Biochemist: The target's very last residue, an asparagine, sits in the site this nanobody covers. The target is a bacterial DUF4878 domain-containing protein, and these are the sequences.

Target: MKNTKYLSVLLAALFLFAACGKSGDSSLSDPKGSIAYQFELLKAGDVDKLKACFTERLRERITKDLVDKAKEKAGQYTIDDLFASSESGEYEGKKTTKVKMKNGRTLTTLVETDGKWLADTIWFN

Starting nanobody: QVQLVESGGALVQPGGSLRLSCAASGFDIDNFEPRWYRQAPGKEREWVAGMGGVFRITSYEDSVKGRFTISRDDARNTVYLQMNSLKPEDTAVYYCNVRKRRDYWGQGTQVTVSS

The predicted pose of the binder on its target:
Amino acid sequence: MKNTKYLSVLLAALFLFAACGKSGDSSLSDPKGSIAYQFELLKAGDVDKLKACFTERLRERITKDLVDKAKEKAGQYTIDDLFASSESGEYEGKKTTKVKMKNGRTLTTLVETDGKWLADTIWFN
Amino acid sequence: QVQLVESGGALVQPGGSLRLSCAASGFDIDNFEPRWYRQAPGKEREWVAGMGGVFRITSYEDSVKGRFTISRDDARNTVYLQMNSLKPEDTAVYYCNVRKRRDYWGQGTQVTVSS
Repeated sequence: MKNTKYLSVLLAALFLFAACGKSGDSSLSDPKGSIAYQFELLKAGDVDKLKACFTERLRERITKDLVDKAKEKAGQYTIDDLFASSESGEYEGKKTTKVKMKNGRTLTTLVETDGKWLADTIWFN
Repeated sequence: QVQLVESGGALVQPGGSLRLSCAASGFDIDNFEPRWYRQAPGKEREWVAGMGGVFRITSYEDSVKGRFTISRDDARNTVYLQMNSLKPEDTAVYYCNVRKRRDYWGQGTQVTVSS
């Protein structure tokens, strides 16, 4: 095929951008990434960063005492226990993702705000 | 339509026990945060007890700690408040509440602790 240059350019472009990874806040850009990030923050006990993963109306309820109690329970779960499946939806003009746990219970509903999936129910209390 | 219906309120003597029930319909309570509130005559409604939706961490107002226990039965879609060692100051209308983006309330059930 005459497009050997196209294949070479494609491989070079992949090399140049293959190292682009996600960082903290970029984990909120997709539903599973959001839950995984919240779970790691919970296990770390990082109250301030954890608040930022939730819709504004919930942030005052995410206290050090709550996070400390929830951190003790977090060891009973894996990310796969928390995020087994999801269902897309809409609420008040915003995209939502309802997250289902491995045991069939609803973990939380995520609401998309400015490219970030924020939890609209405190799930670790 | 979402509905919460409380039951189990009664007249009891001091030191007695009651179990209140809150039956939910129109939604599953599995990940909601059930709460109990109470309102004594002439007073504002006050929070009594709460439970988380998933980890189910319980919390209580100081005056009821050790005497009251919130629980739930997911199969019956029902929340309970076990009240032991009742005192006259526990006399109130008790309300079931669940919170999501807004609060949902039941009609209340009367508890009277009197000799």

Structural biologist: Every structure and binding effect we discuss is predicted by computation, not measured. Numbering runs sequentially along each chain, without an antibody scheme. That asparagine is Asn125, and it hydrogen-bonds to the binder's CDR2 backbone. Each design is compared with the template, the best sequence so far.

Biochemist: What does G53D/R102N do?

Structural biologist: The backbone of Gly53 in CDR2 hydrogen-bonds to target Arg105 and Asn125, while Arg102 in CDR3 has no steady partner. The design ranks better and becomes the template. Asp53 forms a salt bridge with Arg105, which plausibly helps, though the substitutions aren't separated. Asn102 stays out of contact.

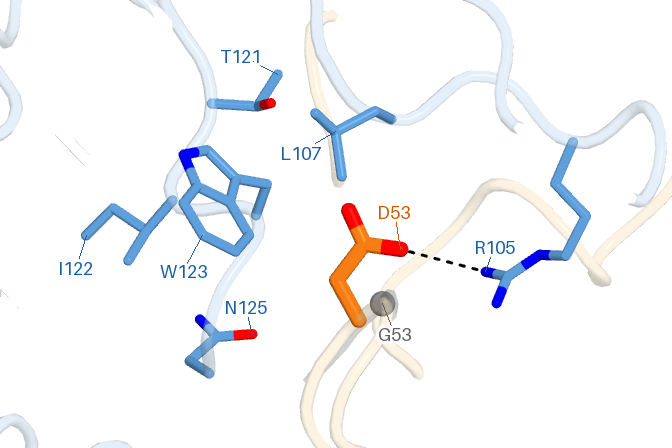
G53D near target Arg105 and Asn125, with the old side chain gray, the new one orange and target residues blue. These views use one predicted model apiece and draw its polar contacts as dashes; the text counts only contacts that most of the models share.

Biochemist: And F55L/I57M, both in CDR2?

Structural biologist: Phe55 sits in a pocket of target Leu42, Ala70, Lys73, Ala74, Tyr77, Trp123 and Phe124. Ile57 lies against Lys69, Ala70, Lys73 and Asn125. Predicted affinity falls. Met57 keeps those neighbours, but Leu55 loses Leu42, Ala74 and Trp123, suggesting that leucine underfills the pocket.

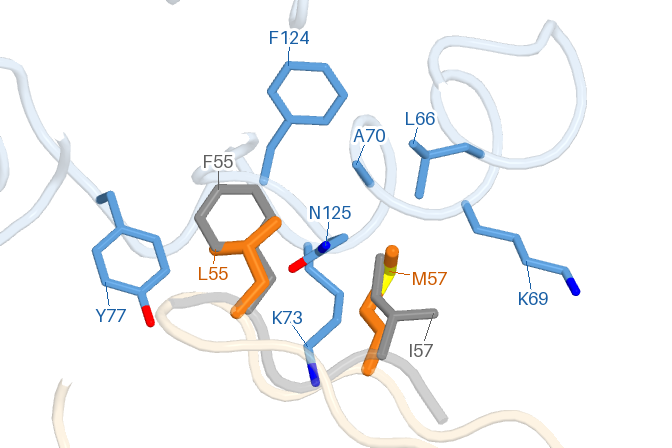
F55L/I57M with target Lys69, Ala70, Lys73, Tyr77 and Phe124.

Biochemist: What about G52V/F55L?

Structural biologist: Alongside the pocket phenylalanine, this replaces CDR2's Gly52, which only grazes target Asn125. The design ranks far worse, and no reliable pose emerges. Valine might crowd the loop, but there are no dependable contacts to confirm that.

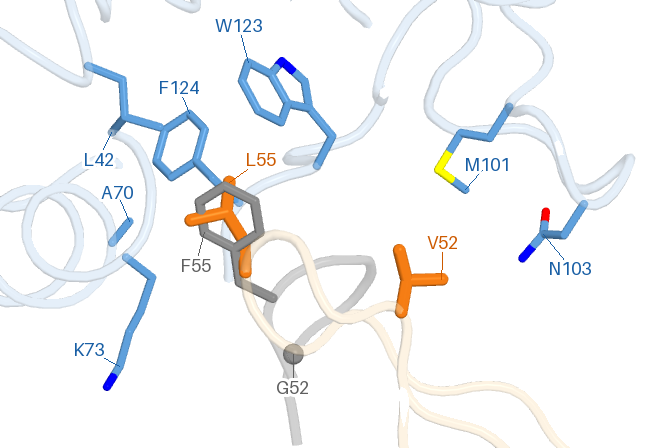
G52V/F55L with target Leu42, Lys73, Trp123 and Phe124.

Biochemist: And F55L/I57T?

Structural biologist: These are again the pocket ring and the isoleucine resting on the target's Lys69–Lys73 helix. Computed binding goes down sharply, with the binder's placement uncertain. Leu55 fared less badly beside methionine, so position 57 may need more nonpolar surface than threonine offers.

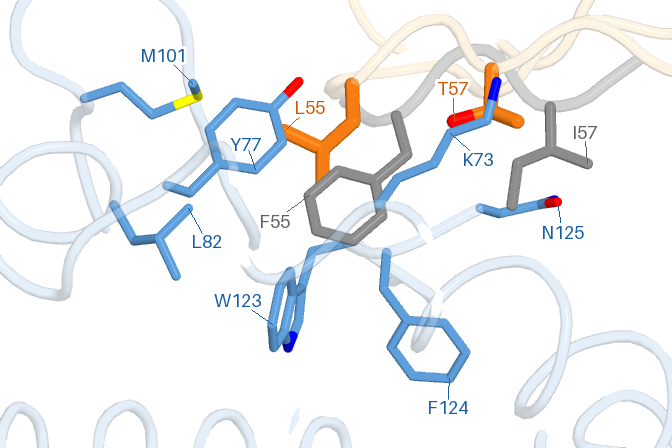
F55L/I57T with target Lys73, Tyr77, Phe124 and Asn125.

Biochemist: How does K100G fare?

Structural biologist: The binder's Lys100, in CDR3, leans on target Thr121. Predicted affinity rises, and this becomes the template. Gly100 merely brushes target Arg57, but CDR1 gains hydrogen bonds, from Asp30 to target Thr106 and from Asn31 to the backbone of target Leu107. Removing the long side chain may let the loops settle closer.

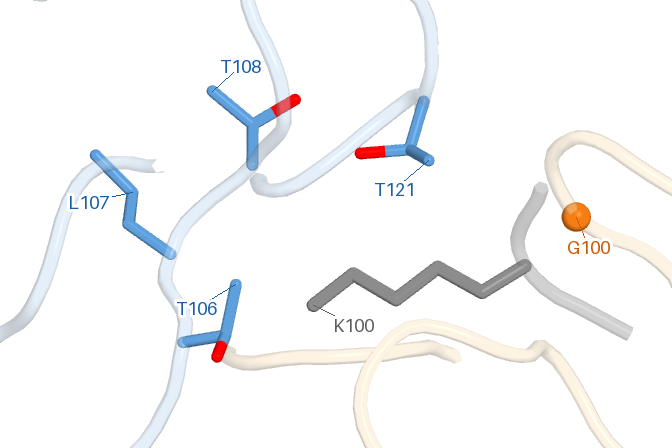
K100G with target Thr106, Leu107 and Thr121.

Biochemist: What happens with R56I/R99K?

Structural biologist: Both arginines sit near like charges, Arg56 of CDR2 by target Arg105 and Arg99 of CDR3 against target Arg61. The pair is expected to reduce affinity greatly. Ile56 keeps a backbone bond to Asn125 and Lys99 still touches Arg61, but binder Val54 loses target Trp123. Any relief from repulsion seems outweighed by poorer seating.

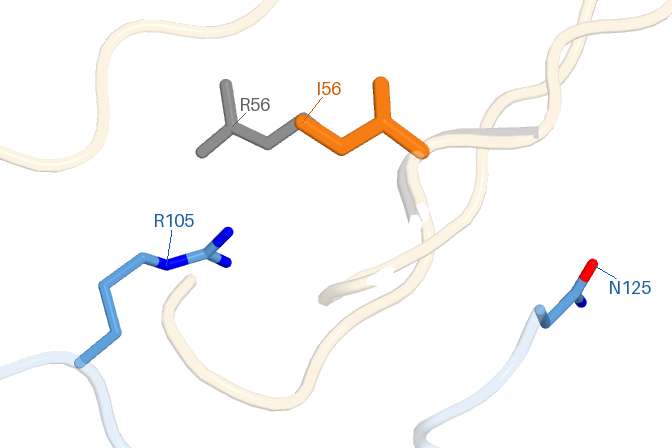
R56I with target Arg105 and Asn125.

Biochemist: And N31Q/F55V?

Structural biologist: Asn31 touches target Thr106 and Thr121 and bonds to the Leu107 backbone, while Phe55 occupies the pocket. The result is far inferior by the score. Gln31 loses that bond, and Val55 misses Leu42, Ala70 and Ala74. Valine is probably too short, although glutamine may share the blame.

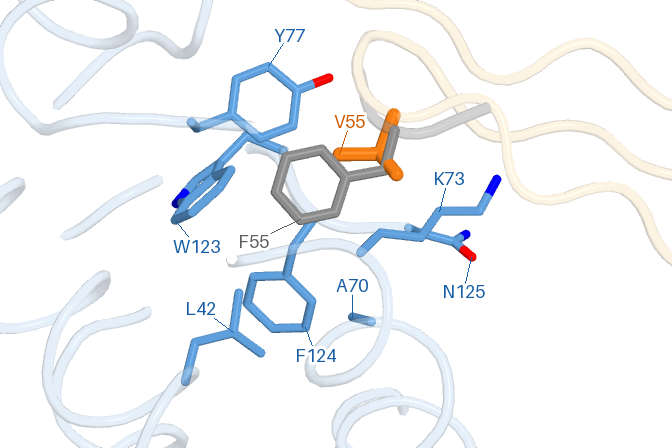
F55V with target Leu42, Ala70, Tyr77, Trp123 and Phe124.

Biochemist: What of G52N/G100W?

Structural biologist: The two glycines lie just within reach of target Asn125 and Arg57, respectively. This design ranks much worse and has no trustworthy pose. Either position may lack room for a large side chain, but contacts can't settle it.

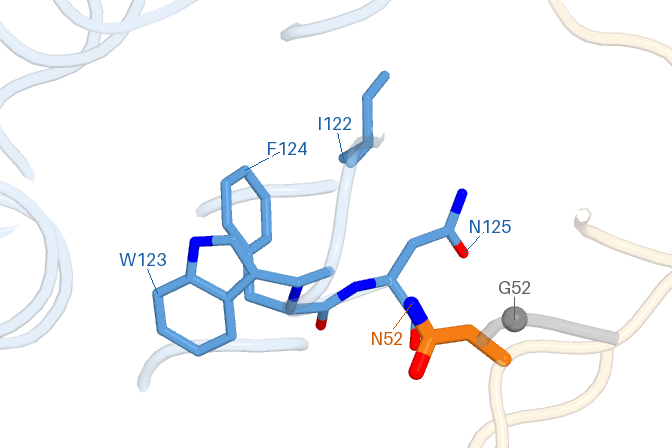
G52N, laid onto the template's pose, with target Ile122, Trp123, Phe124 and Asn125.

Biochemist: And V54P?

Structural biologist: Val54 in CDR2 nestles against target Met101, Leu107 and Trp123, with a backbone bond to Trp123. Predicted affinity falls steeply. Proline keeps those neighbours but not the bond, and binder Phe55 loses target Leu42. Its rigid ring, with no amide hydrogen, probably distorts the loop that feeds the pocket.

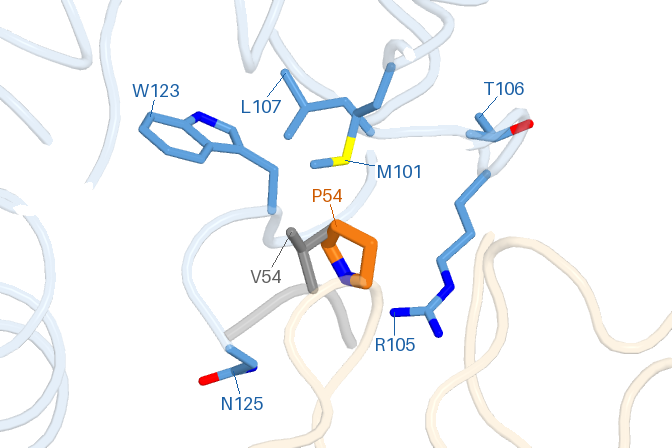
V54P with target Met101, Arg105, Leu107 and Trp123.

Biochemist: What does N31G/D53S give?

Structural biologist: Asn31 holds the target's Leu107 backbone, and Asp53 has its salt bridge to target Arg105. Computed binding goes up, making this the template. Gly31 hardly touches the target, and Ser53 trades the salt bridge for a hydrogen bond to the Ile122 backbone. Binder Asp30 gains a salt bridge to target Lys100, and binder Ile57 a backbone bond to Asn125. Smaller residues may fit more closely, though neither earns the credit alone.

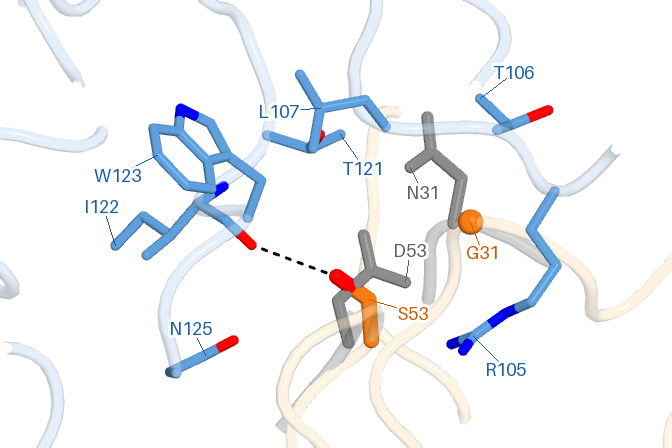
N31G/D53S with target Arg105, Thr106, Ile122 and Asn125.

Biochemist: How about R101D?

Structural biologist: Arg101 in CDR3 lies along target Tyr91, Thr109 and Thr121 and forms a salt bridge with Asp120. By the score, the reversal is greatly inferior. Asp101 only skims Tyr91, probably because it is both too short and of the same charge as Asp120.

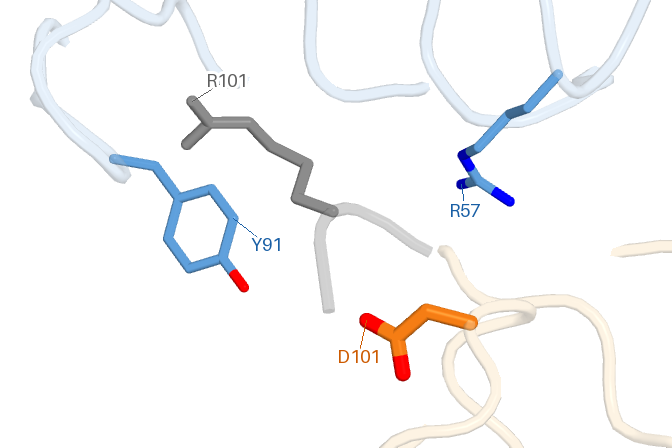
R101D, with the old binder laid onto the new pose, near target Arg57 and Tyr91.

Biochemist: And D30Y/E33S, in CDR1?

Structural biologist: Asp30 pairs with target Lys100, touches Arg105 and hydrogen-bonds to Thr106. Glu33 pairs with target Arg61 and bonds to Asn125. Computed binding goes down a long way. Tyr30 rests on Met101 and Arg105, and Ser33 keeps the Asn125 bond, but both salt bridges vanish. These basic patches seem to prefer acids.

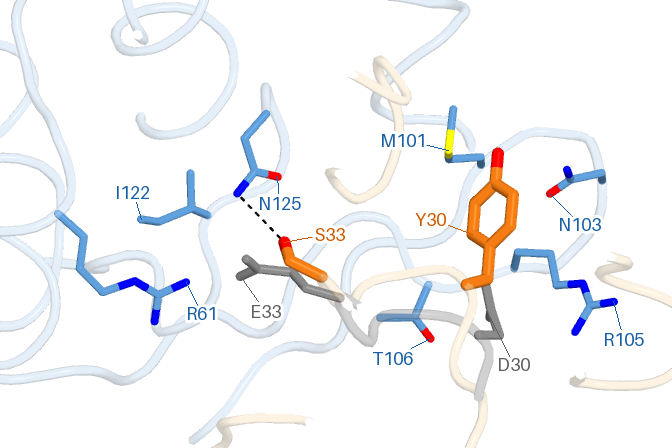
D30Y/E33S with target Arg61, Met101, Arg105, Thr106 and Asn125.

Biochemist: What about E33H/F55K?

Structural biologist: That replaces the acid facing target Arg61 and the ring in the pocket. It ranks far worse, without a dependable pose. Losing a salt bridge and putting a charge in a largely nonpolar pocket could both hurt, but that is chemical inference only.

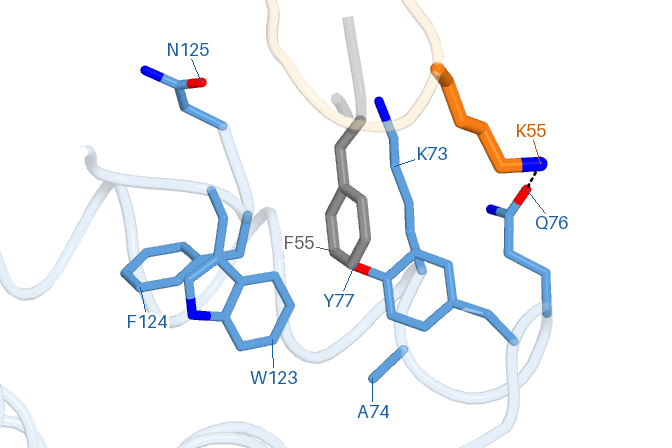
F55K with target Lys73, Tyr77, Trp123 and Phe124.

Biochemist: And D30Q?

Structural biologist: Asp30 engages target Lys100, Arg105 and Thr106. The substitution is expected to reduce affinity. Gln30 still touches Arg105 and bonds to the Thr106 backbone, but loses the salt bridge and the bond to the threonine's side chain. The short, charged carboxylate appears to matter.

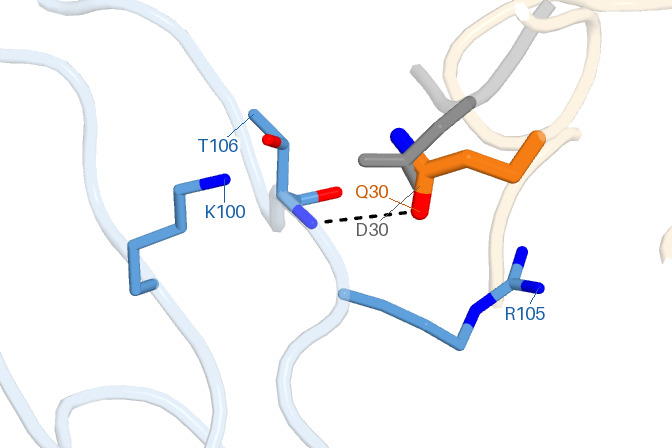
D30Q with target Lys100, Arg105 and Thr106.

Biochemist: What comes of R99F/G100S?

Structural biologist: Arg99 lies against target Arg61, and Gly100's backbone now bonds to target Arg57. Predicted affinity falls markedly. Ser100 adds a bond to Arg57, but Phe99 finds no steady partner, and CDR2 loses contacts with target Ile122 and Trp123. Changes in CDR3 may unsettle the neighbouring loop.

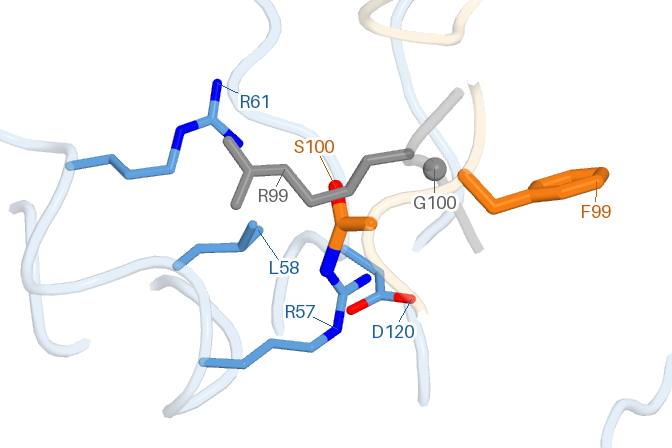
R99F/G100S, with the old binder laid onto the new pose, near target Arg57, Arg61 and Asp120.

Biochemist: And E33V/F55I?

Structural biologist: Glu33 links target Arg61 and Asn125, and Phe55 fills the pocket. The design ranks much worse, and its pose is unresolved. Presumably valine cannot replace the polar bonds, nor isoleucine the broad ring, but their effects can't be separated.

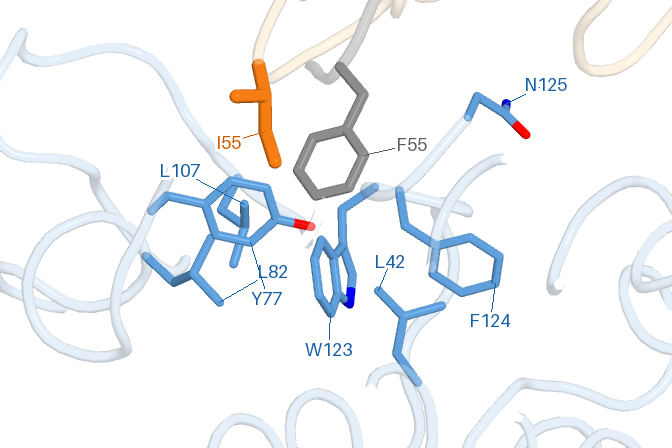
F55I with target Leu42, Tyr77, Trp123 and Phe124.

Biochemist: Which design is best overall?

Structural biologist: The one carrying N31G/G53S/K100G/R102N relative to the start. It ranks far better than the starting nanobody, and its interface is predicted with confidence.

Final nanobody: QVQLVESGGALVQPGGSLRLSCAASGFDIDGFEPRWYRQAPGKEREWVAGMGSVFRITSYEDSVKGRFTISRDDARNTVYLQMNSLKPEDTAVYYCNVRGRNDYWGQGTQVTVSS

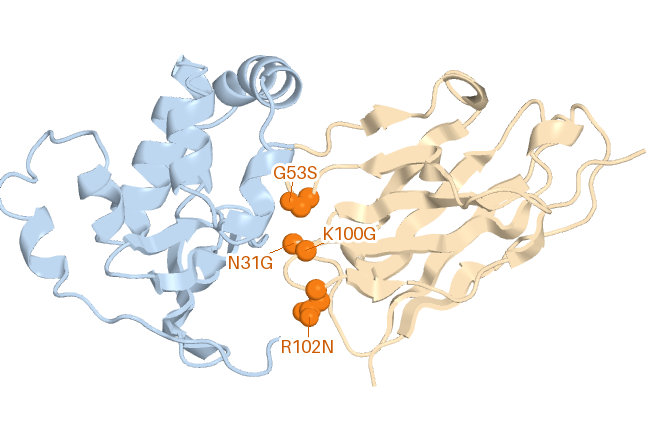
The final complex, with the target pale blue, the binder pale orange and side chains that differ from the start as orange spheres.

Biochemist: So what does this target want from a binder?

Structural biologist: The predictions favor a nonpolar CDR2 core, with Phe55 in the pocket by target Tyr77, Trp123 and Phe124, flanked by Val54 and Ile57, and backbone bonds to Asn125. Around it they favor complementary charges: binder Asp30 for target Lys100, Glu33 for Arg61, and Arg101 for Asp120. Small residues suit binder positions 31, 52, 53 and 100, though only glycine at 100 was assessed alone.

They disfavor proline at 54, an acid at 101 and loss of the acid at 30. Designs replacing Phe55, Glu33, Gly52, Arg56 or Arg99 all rank worse, but always as paired substitutions, so each residue's share is uncertain. Even the arginines near like charges look safer left in place.